Designing a minibinder against tRNA 2-thiouridine synthesizing protein C

The target is tRNA 2-thiouridine synthesizing protein C from Desulfarculaceae.

Target sequence: MEGIERVCILVNEPQDSWEGLRSTLGLLVENLWGACFFIDTTIELPAEKSEEEFQENLEMLDDLEGECYTNVKANADRFEFLEYLSLEEMVEKIKTYQIIVPF

Starting binder: SSLAAAKLYILALKLLFKIAKKKKGSNILARFLKITEEEIKKAVKENYDKYKEIDPDITEEEAIKLVIDIWREYSKNIERHFFR

In silico complex, binder last:
């Protein structure tokens, strides 16, 4: 698939978790190879969003063949479709992406 | 160590995007391209204790070079994809 760009979104503040995940879904809808990395952060949701909604969006991202990673084990234990990677593994994965977008 | 290198890489990225977020403009990627080496040097100097905490042997000059190298690499990726 020549010409497809690999873009990842970094979430490193708890309050950015929802927007970060939603933006990753937006990349996948645009036919880009997208991933979301939750780095050194807990996951915090806006008052109007539920944990069930966040979980549903992770499932949707997985259905679209996107990737979600975290180096915080509690995040991966808390949610399905959010894979734990050590920080070293995470950095190696991040380096495979051509564009990094922070949230 | 490999863990130290990973921590330094993430710290450098966080610093660069912190600088970019402070800049005026509509697009974070365009703002990233506007970062200057002088801004990097200042930011690294202000945060040098964090770099030494990860690698006690790192000099200020080495920390500055690390962040500049990462900034140049991602700037080339941005230019390739958006200004080609």
């Amino acid at each position: 698939m020549e010409g497809i760009e690999r873009v990842c979104i970094l979430v490193n503040e708890p309050q950015d978790s929802w927007e970060g995940l939603r933006s990753t879904l937006g990349l996948l809808v645009e036919n880009l190879w997208g991933a979301c990395f939750f780095i050194d952060t807990t996951i915090e949701l806006p008052a109007e969003k539920s944990e069930e909604e966040f979980q549903e969006n992770l499932e949707m991202l997985d259905d679209l063949e996107g990737e979600c990673y975290t180096n915080v084990k509690a995040n991966a234990d808390r949610f399905e479709f959010l894979e734990y990677l050590s920080l070293e593994e995470m950095v190696e994965k991040i380096k495979t992406y051509q564009i990094i977008v922070p949230f | 160590s490999s863990l130290a290198a990973a921590k330094l890489y993430i710290l450098a990225l966080k610093l660069l995007f912190k600088i970019a977020k402070k800049k005026k403009g509509s697009n974070i990627l365009a703002r990233f391209l506007k970062i200057t080496e002088e801004e990097i040097k200042k930011a690294v100097k202000e945060n040098y204790d964090k770099y030494k905490e990860i690698d006690p042997d790192i000099t200020e000059e080495e920390a500055i070079k690390l962040v500049i190298d990462i900034w140049r690499e991602y700037s080339k990726n941005i230019e390739r994809h958006f200004f080609r």

Every structure and binding effect described here comes from computation, not experiment.

The first variant is S2K, at the start of the binder's helix 1, where Ser2 only grazes the target's Glu88. Swapping in lysine is predicted to leave a weaker binder. Although lysine could in principle pair with the glutamate, the variant cannot be placed reliably on the target, so no contact explains the loss. Ser2 stays.

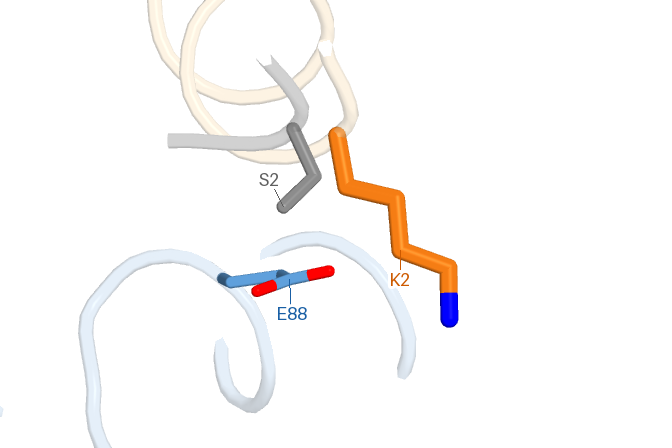
Close-up of S2K, with the old side chain in gray, the new one in orange and the target's Glu88 in blue. Here and below, any dashes link polar atoms that lie close in one sampled model; only those that persist from model to model count as bonds in the text.

Further along helix 1, F17M replaces a phenylalanine lying against the target's Ile100 and Pro102. Swapped into the best design so far, it greatly boosts predicted binding and is carried forward. Met17 keeps Pro102 and trades Ile100 for the target's Leu10. Elsewhere, the binder's Lys14 gains a salt bridge to target Asp40 and its Ile10 reaches target Leu87, while its Leu13 leaves Ile100. A flexible side chain probably lets the helix settle better than the rigid ring does.

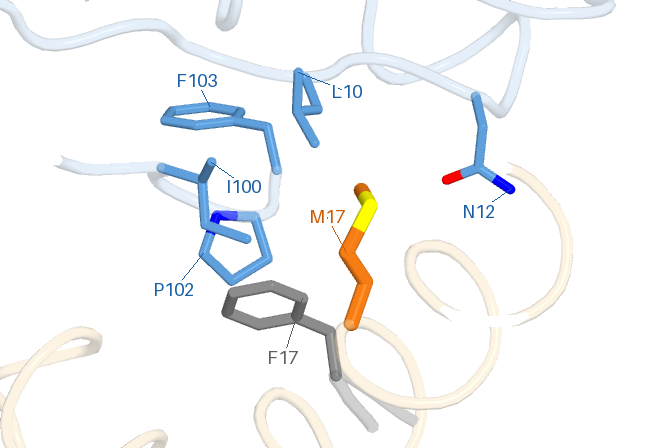
F17M, with the target's Leu10, Asn12, Ile100, Pro102 and Phe103.

K21E reverses the charge of a helix 1 lysine that forms a salt bridge with the target's Asp16, rests on its terminal Phe103 and hydrogen-bonds to that residue's backbone. If tested, this variant is expected to come out far behind the best design so far. Glu21 merely brushes Phe103. Both polar links are gone, and repulsion from Asp16 may add to the cost, so the lysine is kept.

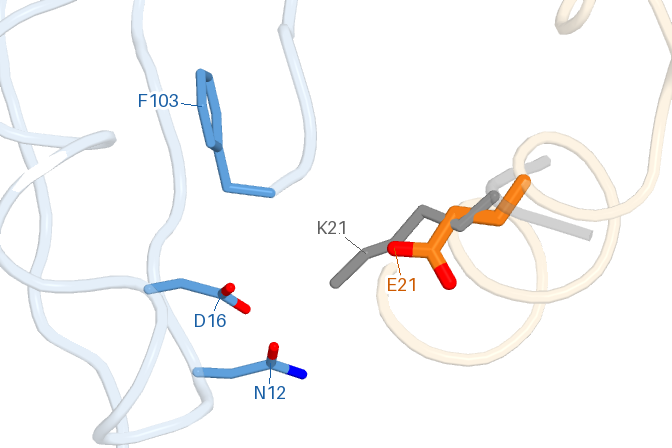
K21E, with the target's Asn12, Asp16 and Phe103.

Next comes L13I, in the middle of helix 1, where leucine contacts the target's Ile94. The modelled hold on the target is much looser, and the change is dropped. Ile13 loses Ile94 and only skims the target's Leu10 and Ile100. The two side chains are equally large, so shape is the likely cause: isoleucine branches closer to the backbone.

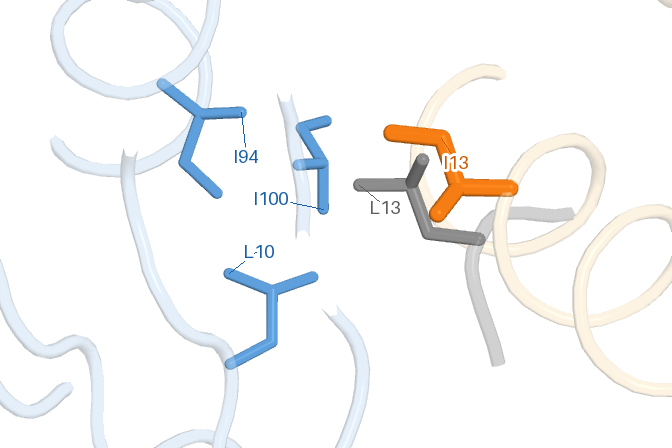
L13I, with the target's Leu10, Ile94 and Ile100.

K7F puts an aromatic ring in helix 1 where lysine leans on the target's Leu87. Introduce it and you get a steep decline in predicted binding. Phenylalanine might seem a natural partner for leucine, but no dependable model of the complex emerges and the cause remains open. Lys7 is retained.

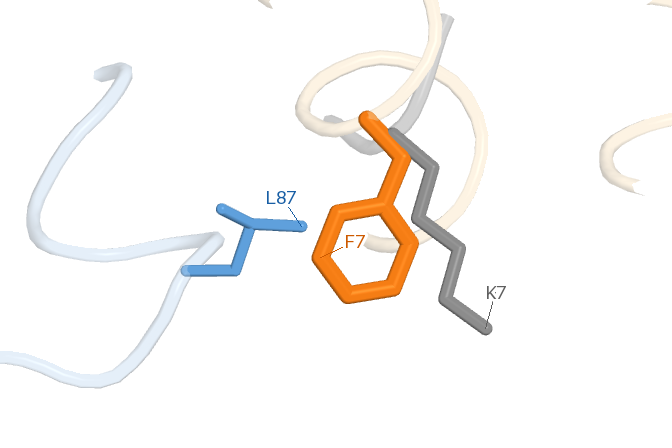
K7F laid onto the earlier design's pose, beside the target's Leu87.

S2H returns to the binder's Ser2, which in the best design so far hydrogen-bonds to the target's Glu88. After this change, the binder is expected to bind about as before. His2 rests against Glu88, perhaps making up in packing for the lost hydrogen bond. With nothing gained, serine stays.

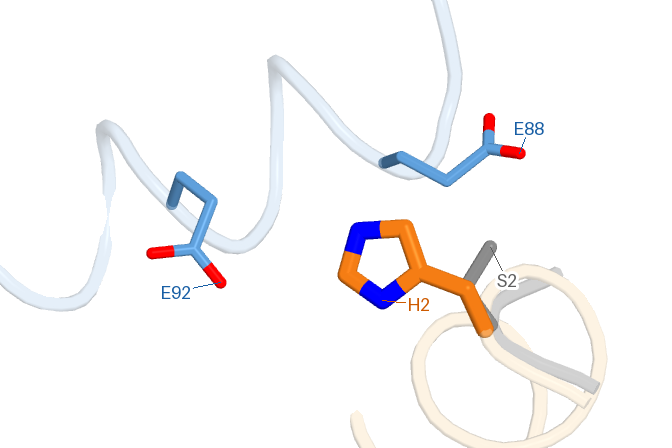
S2H, with the target's Glu88 and Glu92.

On helix 4, Y74F removes the hydroxyl from a tyrosine that sits against the target's Gln98 and Ile100. The swap leaves a weaker binder in the prediction and is not kept. Phe74 holds both neighbours and adds the target's Ile99, so the contacts do not explain the result. The hydroxyl may simply suit this partly polar spot.

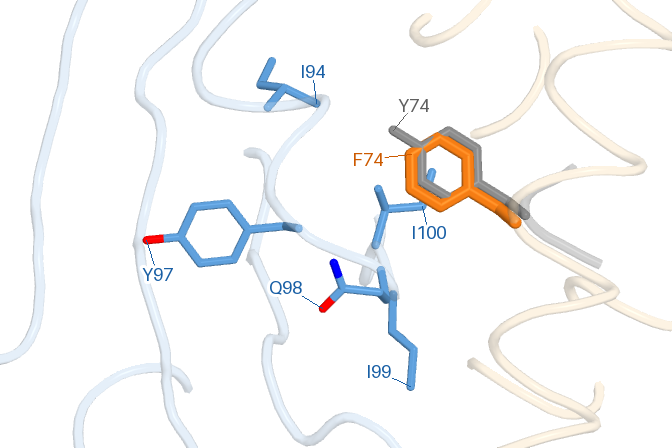
Y74F, with the target's Ile94, Tyr97, Gln98, Ile99 and Ile100.

A6Y enlarges a helix 1 alanine nestled against Leu87, Glu88 and Val91 on a target helix. Put into the best design so far, it severely impairs computed binding and is discarded. Tyr6 finds no lasting contact, and the binder's Leu3 comes away from Leu87 and Glu88. The ring probably cannot fit where the two helices meet.

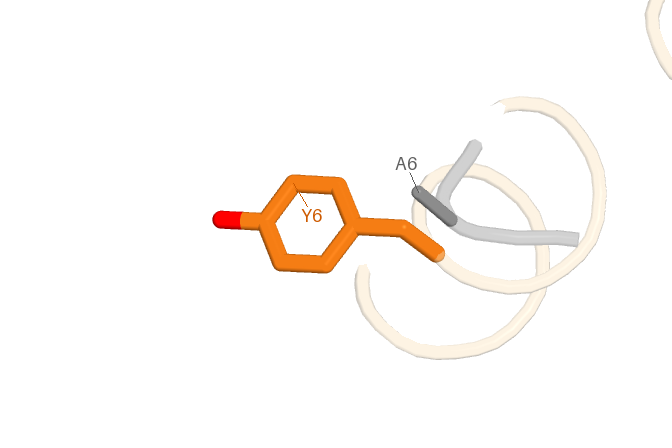
A6Y, with the earlier binder laid onto the variant's pose.

A6E puts glutamate in place of the same alanine, facing the same target residues. It is predicted to come out about level with the best design so far. Glu6 keeps Leu87, Glu88 and Val91, despite sharing Glu88's negative charge, while the binder's Leu3 loses Leu87. A longer side chain can therefore be accommodated, perhaps because this one is slender and flexible. Alanine remains.

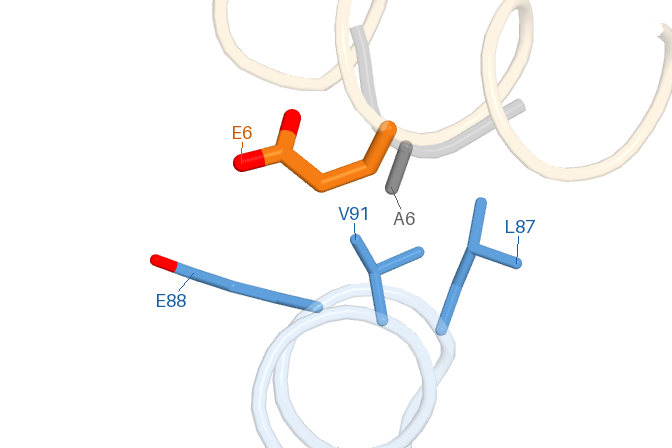
A6E, with the target's Leu87, Glu88 and Val91.

A6L offers that patch, which Ala6 still touches, a larger hydrophobic side chain. The predicted effect is a far looser hold, and the variant has no trustworthy placement on the target. Taken with tyrosine and glutamate, this suggests that the site excludes broad bulk near the backbone more than it excludes length. Ala6 is kept again.

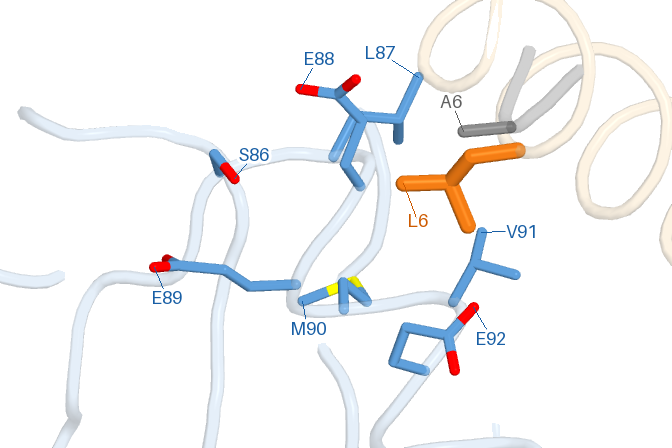
A6L laid onto the earlier design's pose, with target residues Ser86 through Glu92.

N77D alters a helix 4 asparagine that touches the target's Gln98 and hydrogen-bonds to its backbone. Introducing aspartate brings a large decline in computed binding, so Asn77 stays. Asp77 still touches Gln98, but the hydrogen bond is lost. The asparagine probably donates it to a backbone carbonyl, which a charged aspartate cannot do despite its similar shape.

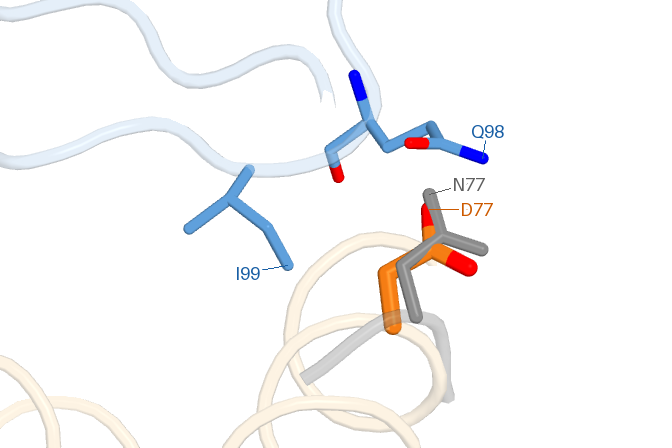
N77D, with the target's Gln98 and Ile99.

Near the end of helix 1, A20M lengthens an alanine that scarcely reaches the target's Pro102. After the change, the binder is predicted to bind more tightly, and this becomes the best design so far. Met20 lies against the proline, and the binder's Ile28 gains contact with the target's Val101 and Phe103, although binder Leu3 loses target Leu87. Methionine seems to fill space that alanine leaves empty.

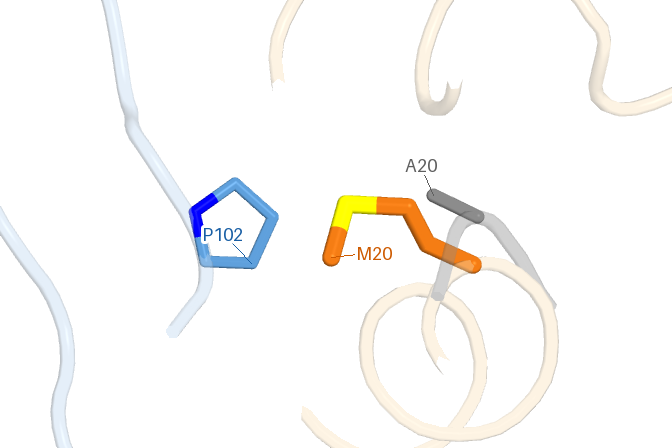
A20M, with the target's Pro102.

H81R replaces a helix 4 histidine in contact with the target's Glu5 and Ile99. Swapping in arginine gives a stronger predicted binder, and the change is adopted. Arg81 touches the same residues, so the contacts alone do not account for the gain. Its positive charge may complement Glu5, though no salt bridge between them appears.

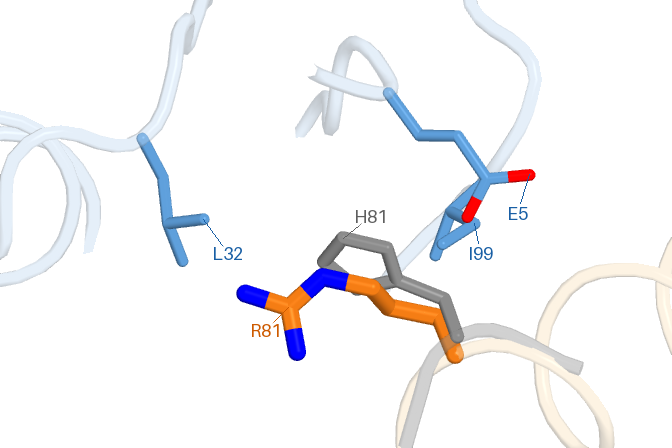
H81R, with the target's Glu5, Leu32 and Ile99.

I10V trims a helix 1 isoleucine that meets the target's Ile39, Leu87 and Val91. In the best design so far, this change leaves modelled binding essentially unaltered. Val10 keeps only Leu87, while the binder's Leu13 picks up the target's Leu10, which may compensate. The binder keeps Ile10.

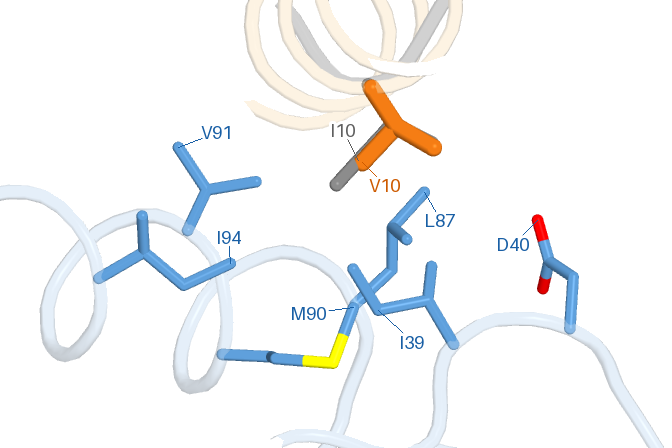
I10V, with target residues including Ile39, Leu87 and Val91.

On helix 2, I28R places a charge where isoleucine lies along the target's last residues, Val101, Pro102 and Phe103. If tested, it is expected to come out ahead of the best design so far, and it is carried forward. Arg28 still rests on Val101 and Phe103 and now hydrogen-bonds to the backbone of Pro102. Its aliphatic stem apparently preserves much of the packing while its tip adds a polar anchor.

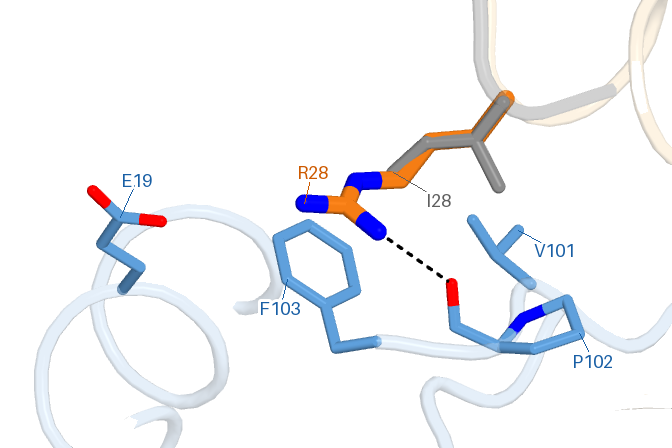
I28R, with the target's Glu19, Val101, Pro102 and Phe103.

Y74I removes the ring of the binder's Tyr74, which now spans the target's Gln98, Ile99 and Ile100. The computed hold is looser, and tyrosine stays. Ile74 reaches only Ile100. Contacts also shift further away, with the binder's Lys21 gaining a salt bridge to target Glu13 but losing its hydrogen bond to target Phe103. Since phenylalanine also falls short, the site seems to prefer the whole tyrosine, hydroxyl included.

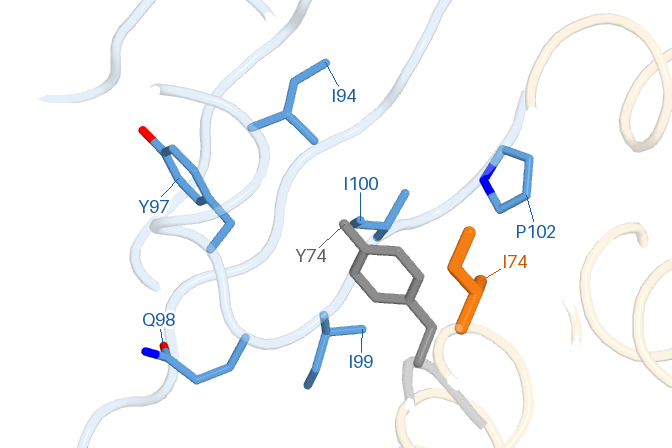
Y74I, with target residues including Gln98, Ile99 and Ile100.

The best design overall is F17M/A20M/I28R/H81R. It is predicted to bind far better than the starting design, and its interface is modelled with confidence.

Final binder: SSLAAAKLYILALKLLMKIMKKKKGSNRLARFLKITEEEIKKAVKENYDKYKEIDPDITEEEAIKLVIDIWREYSKNIERRFFR

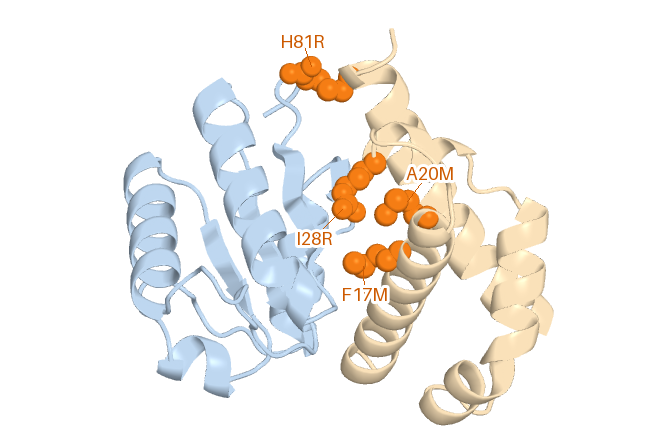
The final complex, with the target in pale blue, the binder in pale orange and the side chains that differ from the start as orange spheres.

The predictions favor a binder whose helix 1 fits closely against the target's hydrophobic surface. That means a small alanine at position 6, with glutamate tolerated, Lys7 and either isoleucine or valine at 10 against target Leu87, and leucine at 13 against target Ile94. Flexible methionines at binder positions 17 and 20 suit the area around target Pro102.

Around this core, they favor positive charges and hydrogen-bond donors. The binder's Lys14 and Lys21 pair with target Asp40 and Asp16, its Arg80 and Arg81 meet target Glu5, and its Lys21, Arg28 and Asn77 bond to the backbone of the target's C-terminal stretch, against which binder Tyr74 also lies. The predictions argue against acidic residues at binder positions 21 and 77, leucine or tyrosine at 6, phenylalanine at 7 and isoleucine at 13, and less strongly against lysine at 2 or giving up the tyrosine at 74 for a purely hydrophobic side chain.